# An antibody Fv against NifT, one side chain at a time

The target is NifT, a small putative nitrogen fixation protein from Gammaproteobacteria. The site on it combines strand residues with neighbouring loops, and offers aromatic rings, charged side chains and exposed backbone.

Target sequence: MANIILRQRADGMHCYIAKKDLEAKVTFLEFDRPDYWGGRIELESGQDWFIAPLTARPAFPVTLRAKKCES

Starting Fv: VH: QVQLVQSGAEVKKPGASVKVSCKASGYTVNPLAAHWVRQAPGQGLEWVGWIYIGLGITFYAQKFRGRVTMTRDTSISTAYMELSRLRSDDTAVYYCARQFITKNKIIDRYWGRGTLVTVSS VL: QAVLTQPPSVSGAPGQRVTISCTGSSSPSGIFLVGHWYQQLPGTAPKLLIYGADYRPSGVPDRFSGSKSGTSASLAITGLQAEDEADYYCQSSSMLDWDYVFGGGTQLTVL

Co-folded model of the target and the binder:
Amino acid sequence: MANIILRQRADGMHCYIAKKDLEAKVTFLEFDRPDYWGGRIELESGQDWFIAPLTARPAFPVTLRAKKCES
Amino acid sequence: QVQLVQSGAEVKKPGASVKVSCKASGYTVNPLAAHWVRQAPGQGLEWVGWIYIGLGITFYAQKFRGRVTMTRDTSISTAYMELSRLRSDDTAVYYCARQFITKNKIIDRYWGRGTLVTVSS
Amino acid sequence: QAVLTQPPSVSGAPGQRVTISCTGSSSPSGIFLVGHWYQQLPGTAPKLLIYGADYRPSGVPDRFSGSKSGTSASLAITGLQAEDEADYYCQSSSMLDWDYVFGGGTQLTVL
Repeated sequence: MANIILRQRADGMHCYIAKKDLEAKVTFLEFDRPDYWGGRIELESGQDWFIAPLTARPAFPVTLRAKKCES
Repeated sequence: QVQLVQSGAEVKKPGASVKVSCKASGYTVNPLAAHWVRQAPGQGLEWVGWIYIGLGITFYAQKFRGRVTMTRDTSISTAYMELSRLRSDDTAVYYCARQFITKNKIIDRYWGRGTLVTVSS
Repeated sequence: QAVLTQPPSVSGAPGQRVTISCTGSSSPSGIFLVGHWYQQLPGTAPKLLIYGADYRPSGVPDRFSGSKSGTSASLAITGLQAEDEADYYCQSSSMLDWDYVFGGGTQLTVL
């Protein structure tokens, strides 16, 4: 489990992983709905992360608790 | 429509374990989360934990960590909850509440009918 | 851990409007992410009534509605009917702990 920060940039959404001081572009988000947002996140770095789905799209930037998925 | 079938009522002695199942029928696409919720006689709803079916990722309420295990078998569309080291205050109806997605819609949470677990000496 | 507070009971006459409050202490950031409402008729499993504070699932009568403001949510029932006599629960979650929490429940009596 780690805290991540998601933010919008001009070229798309970016994910910052505080524990690793790493930032990568988000290439896939499992659910991007007004009523169900989150799930599996794929990063340009090749890492996959999971955030528990929310019942509404959050305002950005947002800090969320996430779990790294096994590859 | 999705239907949930839970395993039958169980009577256990203190110190034993119980494993409750929750099988979904009538769906052909991805399951999402399965929640487990219990209700002691005359009491309110208490969240036990959840499992994200596709990834097998689990999260348990702090009260149950170390005694509960949630698993699934995707080949038979079944979620499981196992509670160990039972004590009399674990007597409750145990519900599963599952989410699904069909034809580009998030299916609202469907509740099973519950499984009564009685713990008595 | 989040705590959701509901009144233990409410009542109303047939045809009237009642509201059930749900007040949380779980949102120091001001984010109230979950406002699910469940109806539990005597002797039955709970049923989802309102999803995400104000979305009504198919098959739920439009006299049921939800709203939220700050750390509070409210369920409104208009045109009360005898069949609405039930227990009602709110549910919330914490973004940082992945815990889900139920309110204590509200017993609705139709007079």

All structures and binding effects described here are computed predictions, and none is an experimental measurement. Binder residues are marked VH or VL and numbered sequentially along each chain, without an antibody numbering scheme. Each variant is compared with the baseline, the best design up to that point.

## Aromatic side chains of VL and VH

Q: VL Tyr51, in the framework, hydrogen-bonds to the backbone of target Asp35 and rests against target Thr55. Does VL Y51Q favour or disfavour binding?

A: It is predicted to do neither, so the baseline stands. The glutamine makes no lasting target contact, and VH Trp50 loses touch with target Pro53. The tyrosine's contacts apparently contribute little.

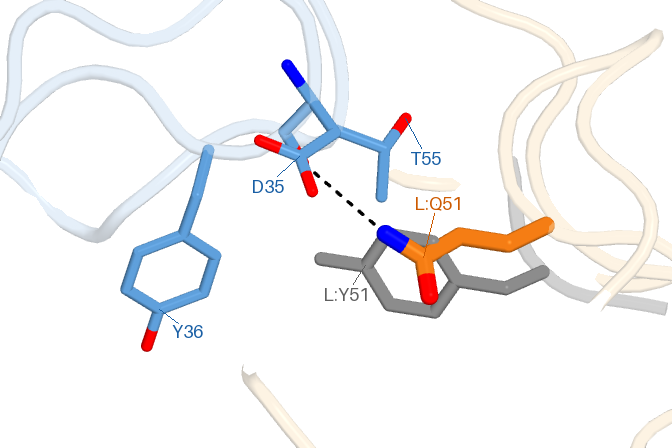
VL Y51Q beside target Asp35, Tyr36 and Thr55, with the old side chain in gray, the new one in orange and target residues in blue. In every panel, a dashed line is a polar contact in that particular model; the text counts only contacts that most of the models share.

Q: VL Trp98 in CDR-L3 touches target Met1, Phe50, Ile51, Ala52, Arg65, Ala66 and Lys67, and hydrogen-bonds to the Arg65 backbone. Could VL W98Y cost the binder some of its grip?

A: Yes, the predicted grip loosens, and tryptophan stays. Tyrosine adds hydrogen bonds to the backbone of target Phe50 and Ala52, but no longer reaches Ile51, Ala66 or Lys67. The broad indole surface is probably worth more than the added polar contacts.

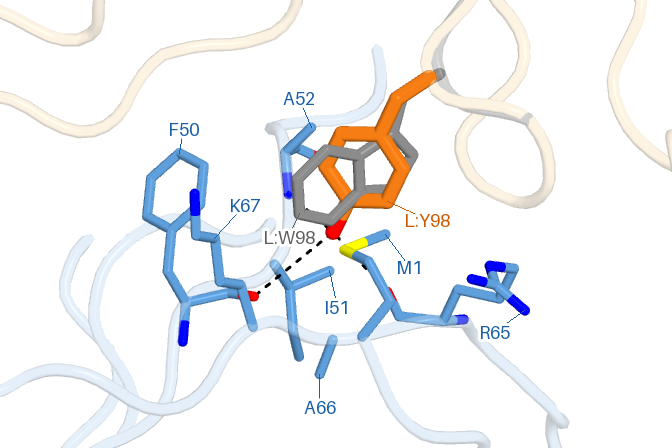
VL W98Y among target Met1, Phe50 to Ala52 and Arg65 to Lys67.

Q: VH Tyr52 in CDR-H2 hydrogen-bonds to target Glu30 and lies against both Glu30 and Phe50. How should the VH Y52R variant rank against the baseline?

A: Far below it in predicted binding, and it is dropped. The modelled pose is too uncertain to interpret, so contacts cannot explain this result.

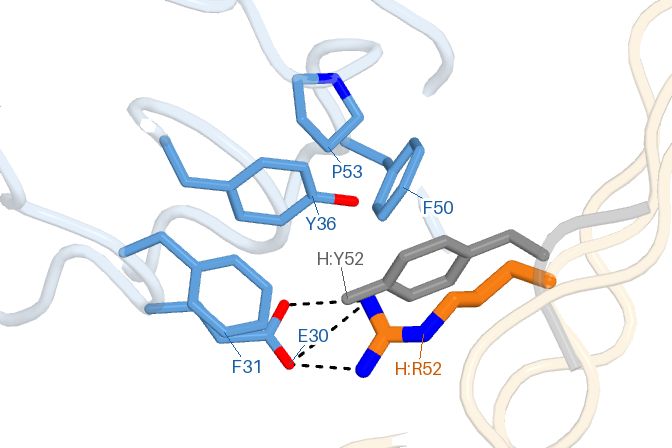
VH Y52R near target Glu30, Phe31, Tyr36, Phe50 and Pro53.

## Facing the target's loops

Q: VL Ser93 in CDR-L3 has no stable contact with the target. Does VL S93Q favour or disfavour binding?

A: It favours predicted binding and enters the baseline. Glutamine hydrogen-bonds to the backbone of target Pro53 and Thr55 and leans on Leu54. Elsewhere, VL His36 now meets target Thr55, and VL Leu96 meets target Thr63. The longer side chain probably spans a gap that serine cannot, bringing an amide that can both donate and accept hydrogen bonds to exposed backbone.

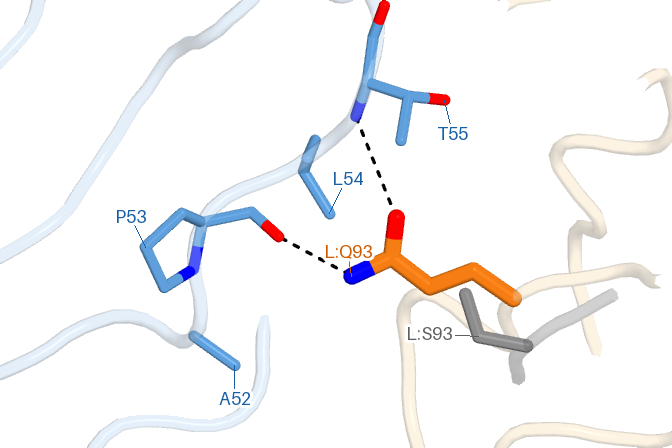
VL S93Q alongside target Ala52, Pro53, Leu54 and Thr55.

Q: VH Ile106 in CDR-H3 sits against target Tyr36. Could VH I106E cost the binder some grip?

A: No, the predicted grip tightens, and the mutation is carried forward. The glutamate only grazes target Arg33, while VH Ile107 takes up contact with target Tyr36. A backbone hydrogen bond to target Arg33 passes from VH Asn104 to VH Lys105. A negative charge near the arginine may help, as may a resettled loop, but the glutamate's own contact is too faint to explain the gain.

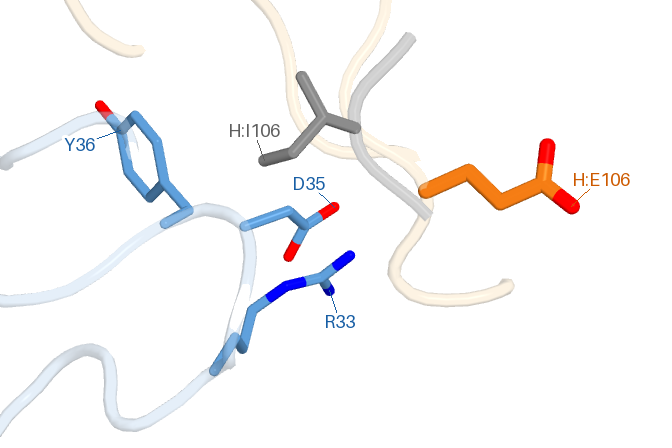
VH I106E near target Arg33, Asp35 and Tyr36.

Q: VL His36 in CDR-L1 contacts target Thr55. Where should the VL H36L variant rank?

A: About level with the baseline in predicted binding, so histidine remains. Leucine just brushes target Thr55, while contacts appear elsewhere, including VH Ile57 with target Lys67 and VH Ile101 with target Phe31. Either these changes offset one another or none matters much.

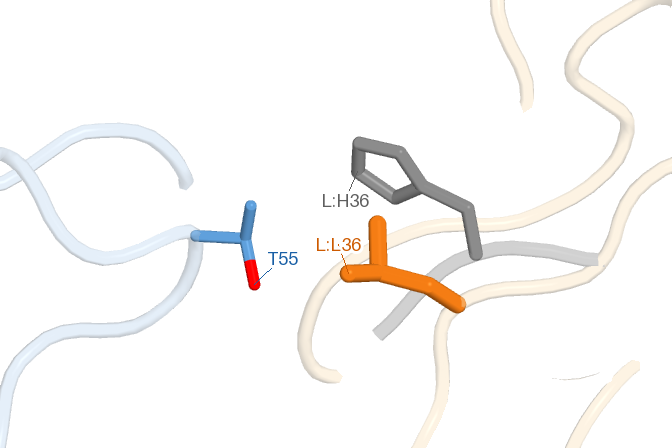
VL H36L next to target Thr55.

## Around target Phe50 and Pro53

Q: In the current baseline, VH Tyr52 still hydrogen-bonds to target Glu30 and touches target Phe50. Does VH Y52R favour or disfavour binding in this setting?

A: It strongly disfavours predicted binding and is set aside. Arginine forms a salt bridge with target Glu30 and keeps contact with Phe50, while VL Tyr51 slips off target Thr55. The salt bridge looks attractive, but a flexible charged chain is costly to immobilise and strip of water, and probably substitutes poorly for a rigid ring.

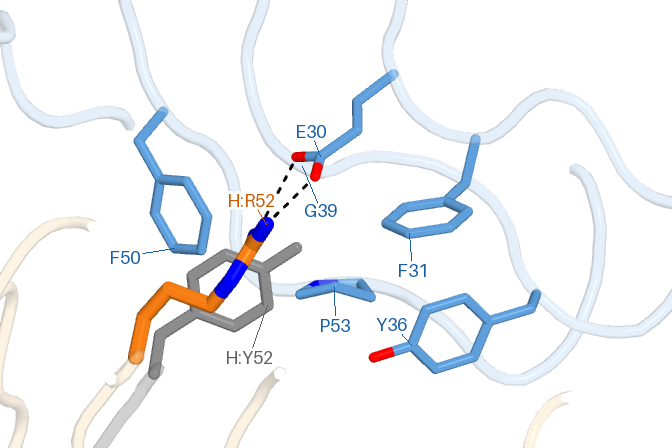
VH Y52R with target Glu30, Phe31, Tyr36, Gly39, Phe50 and Pro53.

Q: Could VH Y52L, which replaces that same tyrosine beside target Glu30 and Phe50 with a nonpolar side chain, weaken the grip?

A: Yes, the modelled grip loosens greatly, and tyrosine stays. Leucine touches target Phe50 but cannot hydrogen-bond to Glu30. Taken with arginine, this suggests that neither a polar link nor hydrophobic contact is enough without the aromatic shape.

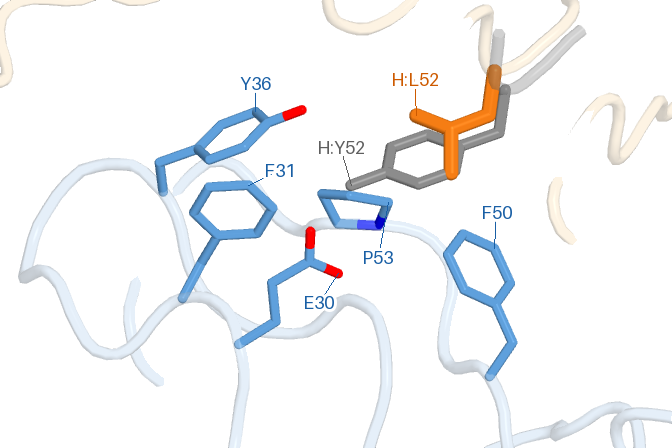
VH Y52L facing target Glu30, Phe31, Tyr36, Phe50 and Pro53.

Q: VL Gln93 hydrogen-bonds to the backbone of target Pro53 and Thr55 and contacts Leu54. How should the reversal, VL Q93S, rank?

A: Below the baseline in predicted binding, so glutamine is kept. Serine again has no lasting contact, and VL Leu33 loses target Leu54. This supports the idea that reach matters here, with or without VH I106E.

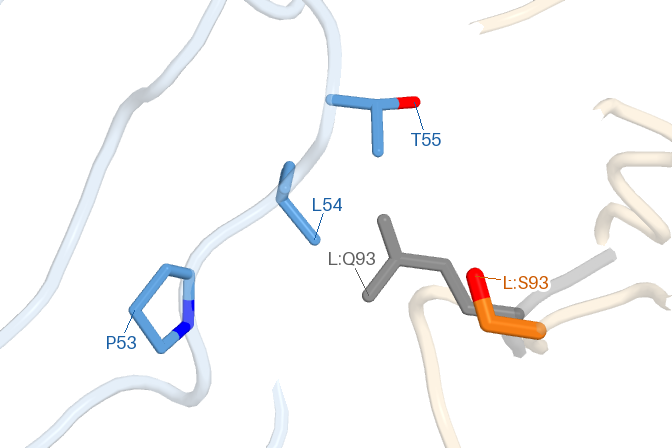
VL Q93S beside target Pro53, Leu54 and Thr55.

Q: VH Ala33 in CDR-H1 makes no persistent contact with the target. Does VH A33L favour or disfavour binding?

A: It favours binding in the prediction and joins the baseline. Leucine settles against target Pro53, as does VH Tyr52. VL Leu33 gains target Ala56 and VL Met95 gains target Pro58, although VL Trp98 loses target Ile51. The larger side chain probably fills spare room beside the nonpolar proline ring.

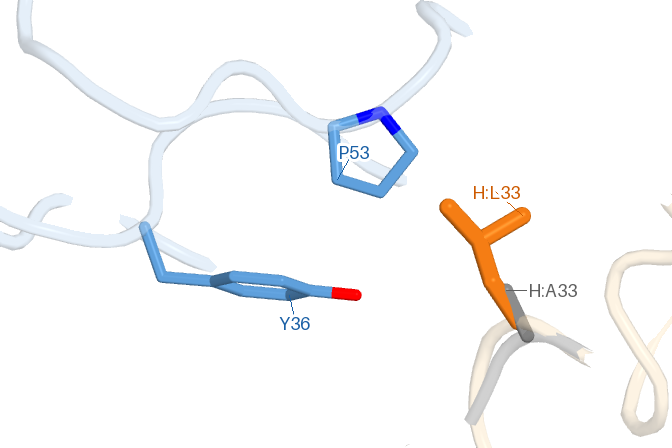
VH A33L near target Tyr36 and Pro53.

## Across the VH and VL contact surface

Q: VL Tyr51 retains its hydrogen bond to the target Asp35 backbone and its contact with target Thr55. Could removing its hydroxyl, through VL Y51F, cost some grip?

A: No, the predicted grip stays about as before, and the baseline is unchanged. Phenylalanine only skims both target residues. As with glutamine at this position, the hydrogen bond seems dispensable, perhaps because water can replace it.

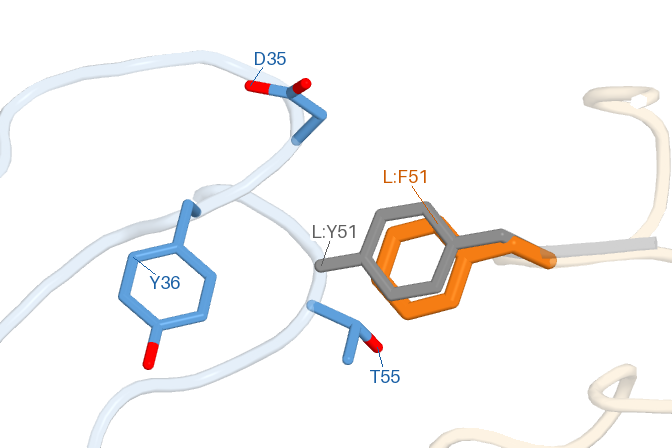
VL Y51F with target Asp35, Tyr36 and Thr55.

Q: VH Tyr52 now lies against target Phe50 and Pro53 while hydrogen-bonding to Glu30. How should the VH Y52P variant rank?

A: Far below the baseline in computed binding, and it is not kept. Proline retains only target Phe50. VH Leu33 also loses target Pro53, and VH Gln99 loses its hydrogen bond to target Tyr36. The missing phenol ring is the likely cause shared with arginine and leucine, and proline may also strain the backbone.

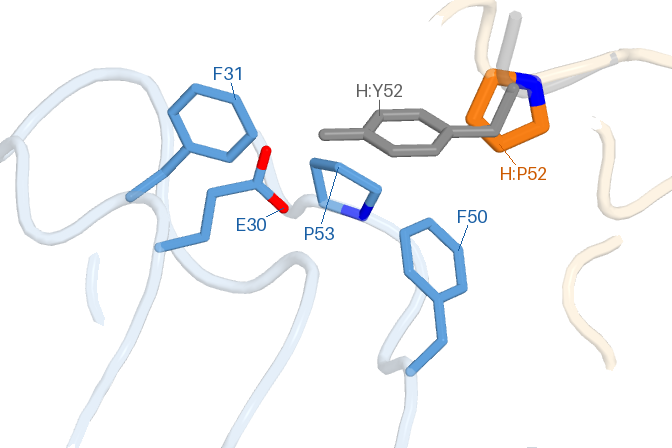
VH Y52P near target Glu30, Phe31, Phe50 and Pro53.

Q: VL Met95 in CDR-L3 nestles among target Leu54, Pro58 and Leu64. Does VL M95I favour or disfavour binding?

A: It is expected to do neither, so methionine remains. Isoleucine gives up target Pro58 but still meets both leucines, which suggests that covering them is sufficient here.

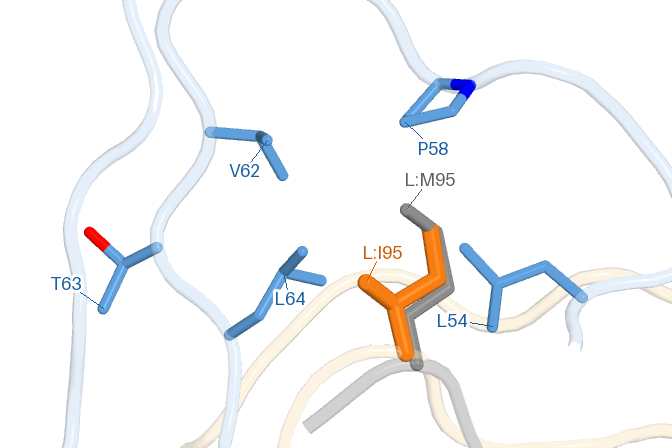
VL M95I among target Leu54, Pro58, Val62, Thr63 and Leu64.

Q: VL Trp98 now touches target Met1, Phe50, Ala52, Arg65 and Ala66, and still hydrogen-bonds to the Arg65 backbone. Could VL W98Y cost this baseline some grip?

A: Yes, the predicted grip loosens sharply, and tryptophan is retained. Tyrosine keeps the hydrogen bond and picks up target Ile51, but loses Phe50 and Ala66. The backbone of VL Asp97 also lets go of target Arg65. In both settings, the smaller ring seems unable to cover the whole patch.

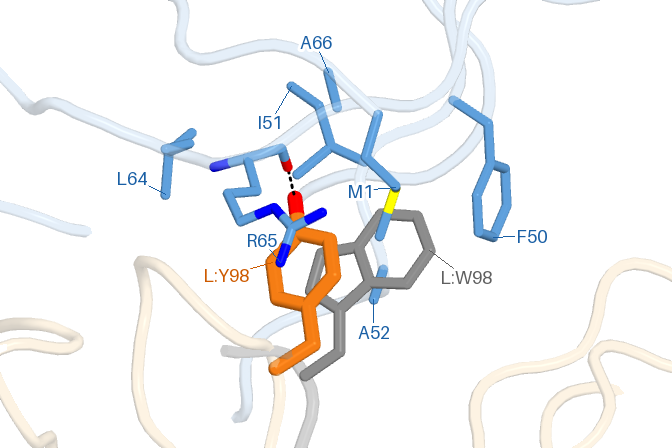
VL W98Y beside target Met1, Phe50 to Ala52 and Leu64 to Ala66.

Q: VH Ile107 in CDR-H3 rests against target Arg33 and Tyr36. Where should the VH I107W variant rank?

A: Below the baseline in predicted binding, so isoleucine stays. Tryptophan keeps target Tyr36 and trades Arg33 for Thr55. Contacts disappear between VH Leu55 and target Phe50, VL Leu33 and target Ala56, and VL Tyr51 and target Thr55. The bulky ring may nudge the target out of position.

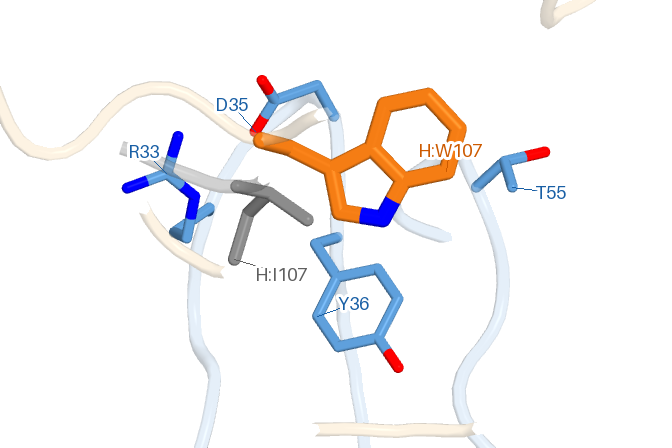
VH I107W with target Arg33, Asp35, Tyr36 and Thr55.

## The whole interface

The best design combines VL S93Q, VH I106E and VH A33L, and is predicted to bind far better than the start.

Final Fv: VH: QVQLVQSGAEVKKPGASVKVSCKASGYTVNPLLAHWVRQAPGQGLEWVGWIYIGLGITFYAQKFRGRVTMTRDTSISTAYMELSRLRSDDTAVYYCARQFITKNKEIDRYWGRGTLVTVSS VL: QAVLTQPPSVSGAPGQRVTISCTGSSSPSGIFLVGHWYQQLPGTAPKLLIYGADYRPSGVPDRFSGSKSGTSASLAITGLQAEDEADYYCQSQSMLDWDYVFGGGTQLTVL

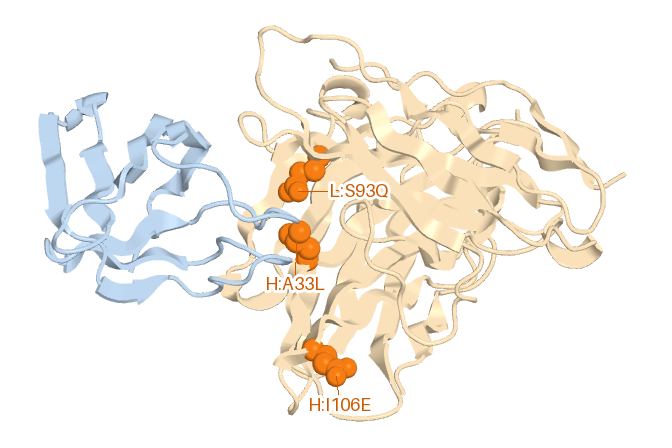
The final complex, with the target in pale blue, the binder in pale orange and side chains that differ from the start as orange spheres.

What does NifT want from a binder? The predictions favour tyrosine at VH 52, linking target Glu30 with Phe50 and Pro53, and tryptophan at VL 98, spanning the target's Phe50 and Arg65 strands. They also favour glutamine at VL 93 to reach exposed loop backbone, and leucine at VH 33 to meet target Pro53. In CDR-H3, they prefer glutamate at VH 106 near target Arg33, with a medium-sized hydrophobic residue at VH 107 against target Tyr36.

VL 36, 51 and 95 tolerate the replacements tried, without predicted gain. The changes to avoid are removing the VH Tyr52 ring, shrinking VL Trp98, shortening VL Gln93 and crowding VH 107 with tryptophan. In these models, a new salt bridge or extra hydrogen bonds do not make up for replacing a well-fitted aromatic side chain.